# Mutations in a minibinder against a DUF5067 domain-containing protein

Target, a DUF5067 domain-containing protein from Actinomycetes: MTLKKKLGVAALAATLMLTGCSGAAATSTQPKPNETAVVEAPKTDMAVTTFKDKTLTTKDVVIKITDVKTIPVGEKGNEYGETPVIAFWYNTTNVSGREMDAMEWLVLFSAYQDNDPNVENELRVGLLPDDAFRQSQTAKIKKGGTVQNAVAYKLSDTTTPVKLVAATGLGSNEIGSMTFELK

Starting minibinder, 66 residues: MSEELLKKIKKILEEVLPEDSEVGKEALEEIEKTGDIRSGIKKVEEKVGFQKAAEVLFRIKKELRK

In silico complex, binder last:
Amino acid sequence: MTLKKKLGVAALAATLMLTGCSGAAATSTQPKPNETAVVEAPKTDMAVTTFKDKTLTTKDVVIKITDVKTIPVGEKGNEYGETPVIAFWYNTTNVSGREMDAMEWLVLFSAYQDNDPNVENELRVGLLPDDAFRQSQTAKIKKGGTVQNAVAYKLSDTTTPVKLVAATGLGSNEIGSMTFELK
Amino acid sequence: MSEELLKKIKKILEEVLPEDSEVGKEALEEIEKTGDIRSGIKKVEEKVGFQKAAEVLFRIKKELRK
Repeated sequence: MTLKKKLGVAALAATLMLTGCSGAAATSTQPKPNETAVVEAPKTDMAVTTFKDKTLTTKDVVIKITDVKTIPVGEKGNEYGETPVIAFWYNTTNVSGREMDAMEWLVLFSAYQDNDPNVENELRVGLLPDDAFRQSQTAKIKKGGTVQNAVAYKLSDTTTPVKLVAATGLGSNEIGSMTFELK
Repeated sequence: MSEELLKKIKKILEEVLPEDSEVGKEALEEIEKTGDIRSGIKKVEEKVGFQKAAEVLFRIKKELRK
């Protein structure tokens, strides 16, 4: 009687069996559902840190990419730029309540074009591509708050796909990456 | 934060902000005080604008990847 009740309680505590599987969290593994479920459990630090489905999730912040466009020189959003740009629109949600603003994107993301066999080509940030978000660029984001913004990167060419890399530790701990074709 | 990293951050601030040396000094002081690079970058952004702050951050991140 008592042993069966104790086992029943232990089986209830085995609700953690939902998280008992193991695996690797990788940004390119979005099509592998059991990797998502398995990976998150055994790597507790990595279980809350992912970059998939255009969404970066960390313990501090969630950043979701809502639109991506290439903007030629002289067009709306790049009227005064010297190069074409790739522009990202995104929502930043402050999860932890730590002081943050739109600069968090720049802390977490780096953009590249692999178009030189001898050197790594990391793209520089361009001018604000959507003037509607000028105020939100500097706005302090409250805990649980979400702020919309946009960012542009100066393209070094108009044919090489852009690789967007998410990393913590100011770039030293890669979470994952996504590749965006230029249109 | 290591003394070696702080020296590299100081050099980056001097290179990006050659005509705004007082801003670079203030940003470095914020980083030393808080131990958080974000606080110095915010100081640069407030004083000399987003583009300079983004460049400083870019170079710091590149230094950390070495």

The site on the target included a largely helical stretch from Ala102 to Leu108, the strand residues Phe109 and Ser110, a loop from Glu120 to Leu127, and Leu170 in another loop. The binder faced it with helices 3 and 4. All structures were computed, and whether a mutation helped or hurt binding was a prediction that no measurement checked. Each design was made from, and compared with, the best one so far, called the reference.

## Helix 4, from position 54 to position 64

Next to the starting design, the K61E variant was predicted to bind far worse. The binder's Lys61 had hydrogen-bonded to the backbone of the target's Leu106, Val107 and Phe109, and to Ser110, while resting against Leu170. Glutamate kept only the Leu170 contact and brought a negative charge near the target's Glu122, and the binder shifted on the site. A carboxylate cannot donate hydrogen bonds to backbone carbonyls, which probably explained much of the loss.

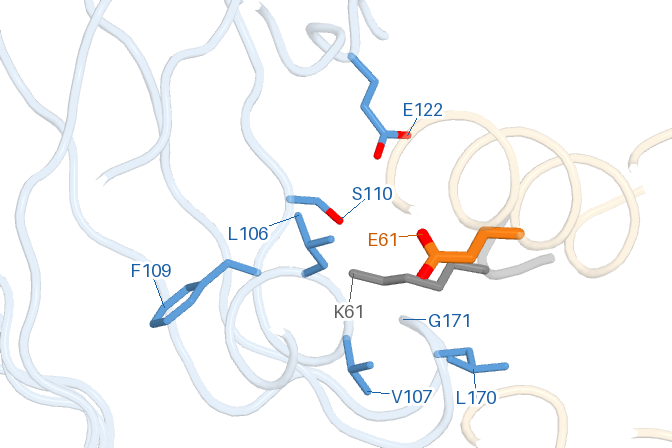
K61E, with the old side chain in gray, the new one in orange, and target residues including Leu106, Val107, Phe109, Ser110 and Glu122 in blue. The close-ups each come from a single predicted structure, whose polar contacts are dashed; the discussion ignores those that don't recur across predictions.

The K61S variant's modelled grip on the target was far looser than the reference's. Serine still touched the target's Leu170 but made none of the lysine's hydrogen bonds. Its hydroxyl can be a donor, but it presumably sat too close to the binder's helix to reach the same partners.

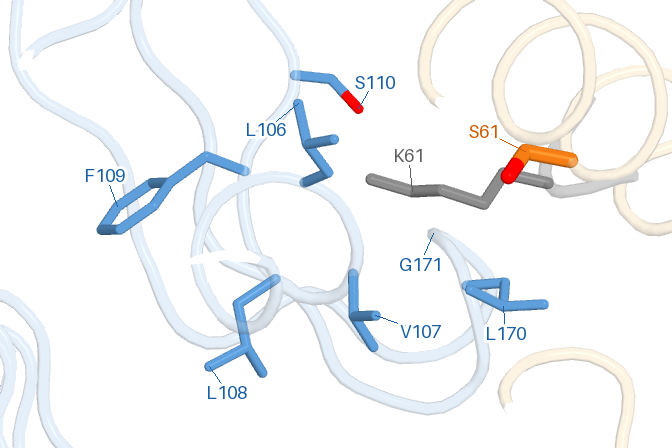
K61S beside target residues Leu106 to Ser110 and Leu170.

K61T was computed to destabilize the complex greatly. Threonine also lost the hydrogen bonds, and it only grazed the target's Leu170. Like serine, it suggested that removing the lysine was costly even when no negative charge was introduced.

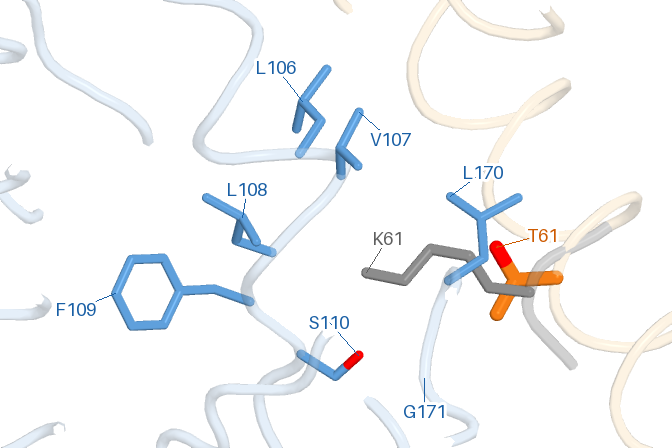
K61T with the target's Leu106 to Ser110, Leu170 and Gly171.

Compared with the reference, the F58Y variant was predicted to bind worse. The binder's Phe58 had lain against Glu122 and Arg124 in the target's loop, and tyrosine did the same without gaining a hydrogen bond. Elsewhere some packing was added, and the binder's Glu45 came near the like-charged Asp101 of the target. These contacts did not clearly explain the loss.

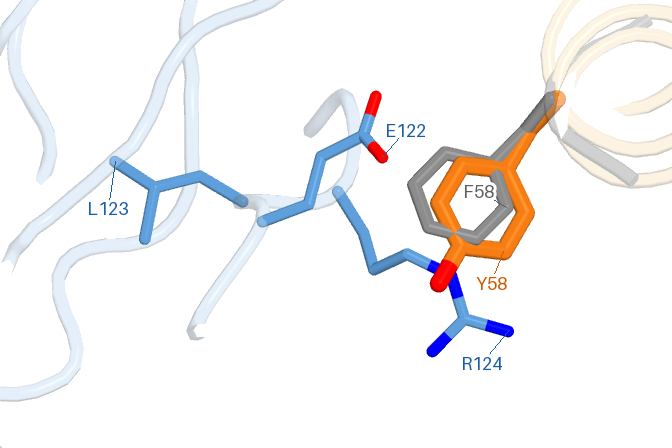
F58Y next to the target's Glu122, Leu123 and Arg124.

The K61Y variant's predicted hold was far weaker than the reference's. The binder could not be placed reliably on the target, so no new contacts could be read. A bulky, neutral ring may have been unable to fit where the lysine's slender chain had reached the target's backbone.

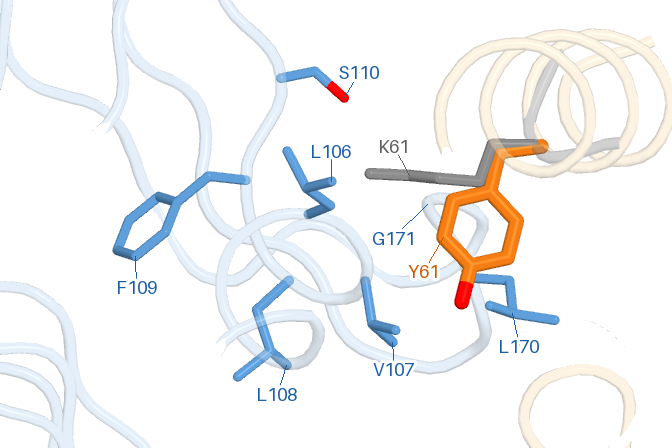
K61Y laid onto the reference's pose, with target residues Leu106 to Ser110 and Leu170.

A54W destabilized the modelled complex. The binder's Ala54 had touched the target's Val125, and tryptophan extended that contact to Leu106 and Arg124, while the binder's Gln51 lost its contact with the target's Leu127. The large ring may have disturbed the seating of helix 4 despite touching more of the target.

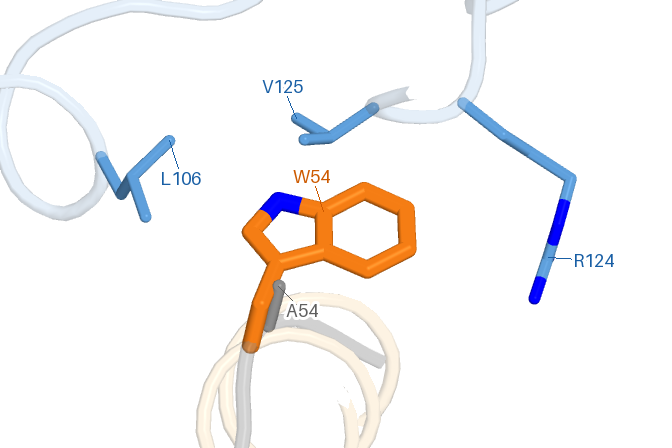
A54W among the target's Leu106, Arg124 and Val125.

Next to the reference, the K61H variant was expected to bind far worse. Histidine lay against the target's Val107 and Leu170 but reproduced none of the hydrogen bonds. Together, the substitutions here suggested that this spot needed both the reach of lysine and its charged, hydrogen-donating tip. The starting design remained the reference.

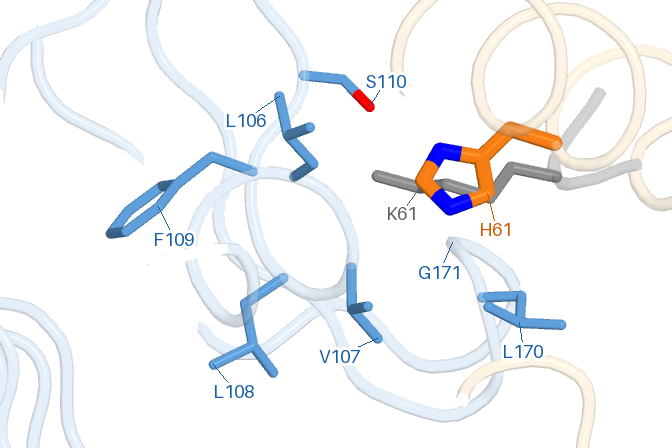
K61H with target residues Leu106 to Ser110 and Leu170.

The F58R variant's computed grip was tighter than before. Arginine kept the packing against the target's Glu122 and Arg124 and added a salt bridge to Glu122, which apparently outweighed the nearby positive charge of Arg124. Neither phenylalanine nor tyrosine could offer that pairing. The binder's Gln51 also moved its hydrogen bond from the backbone of the target's Gly126 to that of Val125, and the binder's Ala54 gained contact with the target's Leu106. F58R was carried forward in the new reference.

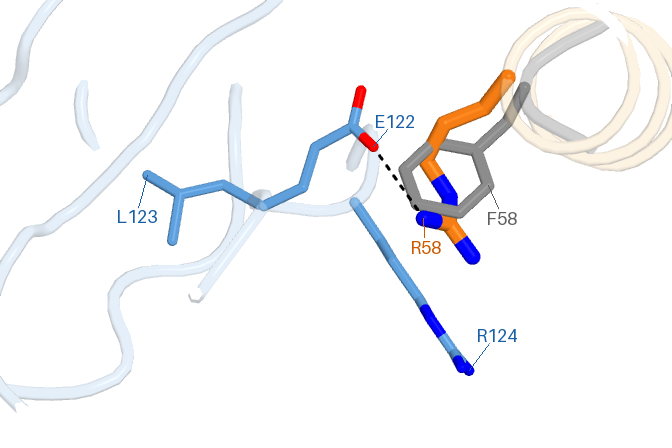
F58R alongside the target's Glu122, Leu123 and Arg124.

L64A left the predicted stability of the complex about unchanged. The binder's Leu64, near the end of helix 4, had rested on the target's Leu170, and alanine still reached it. The larger side chain seemed dispensable, but the mutation was not kept.

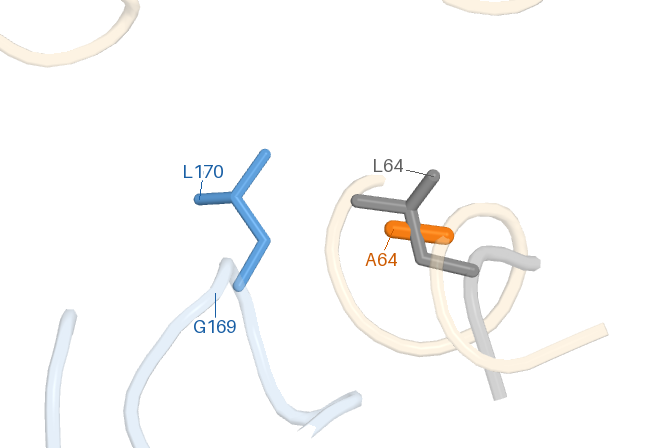
L64A near the target's Gly169 and Leu170.

## Helix 2 and the N-terminus

Set against the reference, the I31V variant was predicted to bind about equally well. Neither isoleucine nor the smaller valine made a lasting target contact from this position in the binder's helix 2. Ile31 was retained.

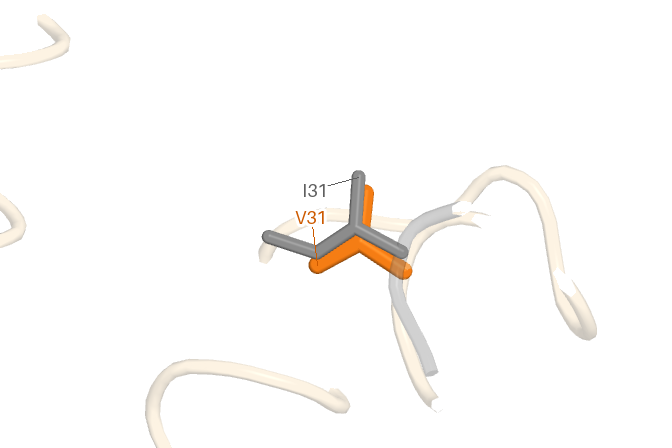
I31V, with no target residue close enough to be drawn.

The M1L variant's modelled grip was neither appreciably tighter nor looser. The binder's first residue sat in a loop and had no steady contact with the target as either methionine or leucine. The reference stayed as it was.

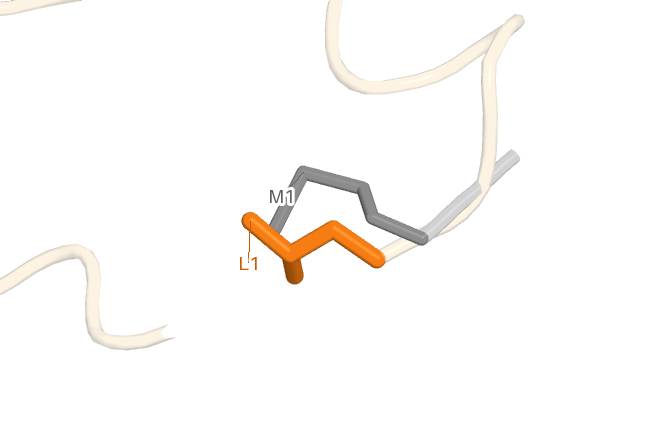
M1L, with no target residue within drawing range.

## Helix 3 and the neighbouring helix 2

E45F was predicted to stabilize the complex. In the reference, Glu45 on the binder's helix 3 had touched only the target's Met103, whereas phenylalanine spread across Asp101, Ala102 and Met103. Replacing an acid near Asp101 with a broad nonpolar ring plausibly suited this patch. The surroundings changed too: the binder's Glu46 gained a salt bridge to the target's Lys140 while approaching Asp101, and the binder's Lys42 gained contact with the target's Met103 as the binder's Phe50 lost it. The gain therefore need not have come from the ring's own contacts alone. E45F joined F58R in the reference.

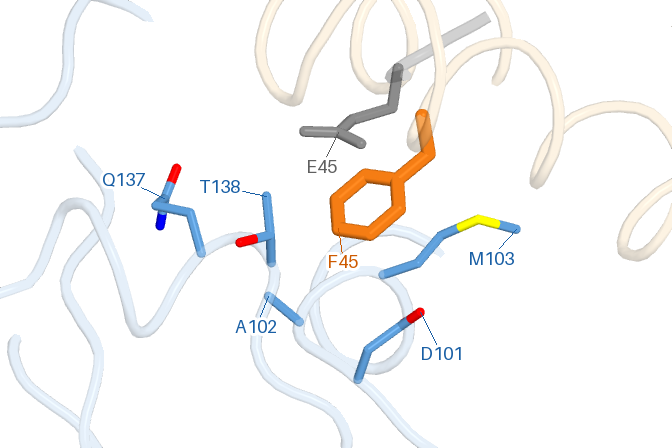
E45F with the target's Asp101, Ala102, Met103, Gln137 and Thr138.

Next to this reference, the E32L variant was computed to bind about as well. Position 32 in the binder's helix 2 made no persistent target contact before or after. The salt bridge from the binder's Glu46 to the target's Lys140 disappeared, hinting that it contributed little. The mutation was not carried forward.

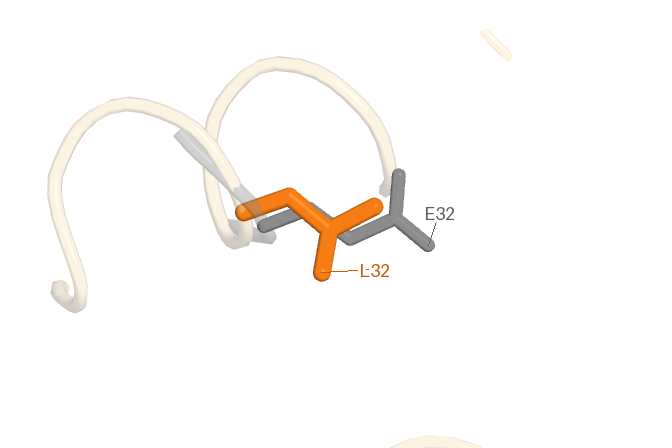
E32L, with no target residue near enough to show.

## Helix 4 opposite the target's Leu106 and Val125

The F50M variant's predicted grip was looser than the reference's. The binder's Phe50 had nestled among the target's Ala102, Leu106, Val125, Gln137 and Val151. Methionine only brushed Val125, Gly126, Leu128 and Gln137. A flexible chain probably filled this mostly nonpolar pocket less well than the flat ring.

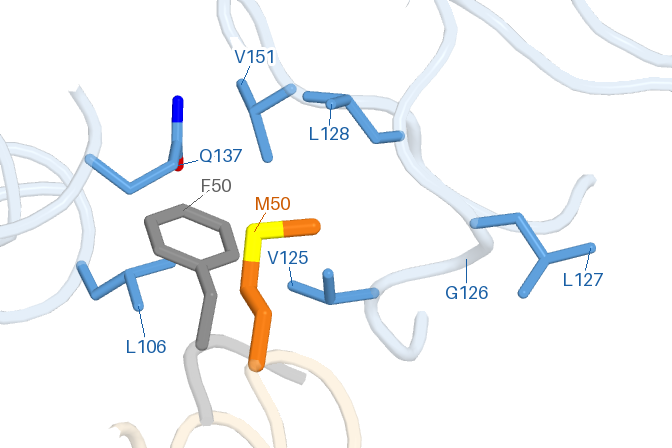
F50M among target residues including Leu106, Val125, Gln137 and Val151.

A54L greatly destabilized the computed complex. Leucine touched the same target residues as alanine, Leu106 and Val125, but contacts along helix 3 were rearranged. The binder's Lys42 lost its salt bridge to the target's Asp101 and its contact with Met103, and the binder's Phe45 also came away from Asp101. As with tryptophan, extra bulk may have kept the binder from seating closely. Size alone did not explain why leucine cost more, and the two mutations were made in different references.

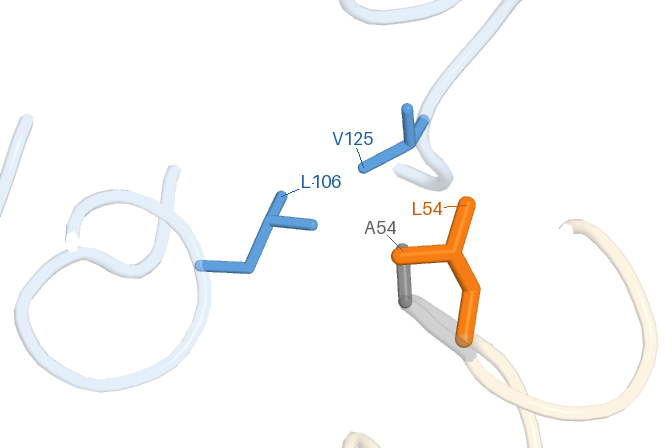
A54L facing the target's Leu106 and Val125.

## The whole interface

The best design carried F58R and E45F. It was predicted to bind far better than the starting design, and its interface was modelled with confidence.

Final sequence: MSEELLKKIKKILEEVLPEDSEVGKEALEEIEKTGDIRSGIKKVFEKVGFQKAAEVLRRIKKELRK

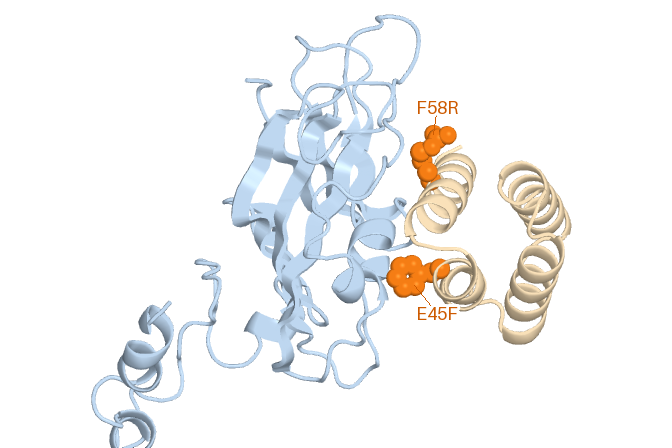
The final complex, with the target in pale blue, the binder in pale orange, and the side chains changed by E45F and F58R as orange spheres.

The predictions favored a binder anchored through helix 4, with Lys61 hydrogen-bonding to the target's Ser110 and to the backbone of Leu106, Val107 and Phe109. They favored phenylalanine at binder position 50 and a small alanine at 54, both against the target's Leu106 and Val125. Arginine was preferred at binder position 58, where it paired with the target's Glu122, and phenylalanine at 45, where helix 3 covered the target's Asp101 to Met103.

The changes to avoid, by the same predictions, were acidic, short or aromatic replacements for the binder's Lys61, bulky residues at 54, methionine at 50 and tyrosine at 58. Trimming the binder's Leu64 made little predicted difference, as did the mutations tried away from the interface at positions 1, 31 and 32.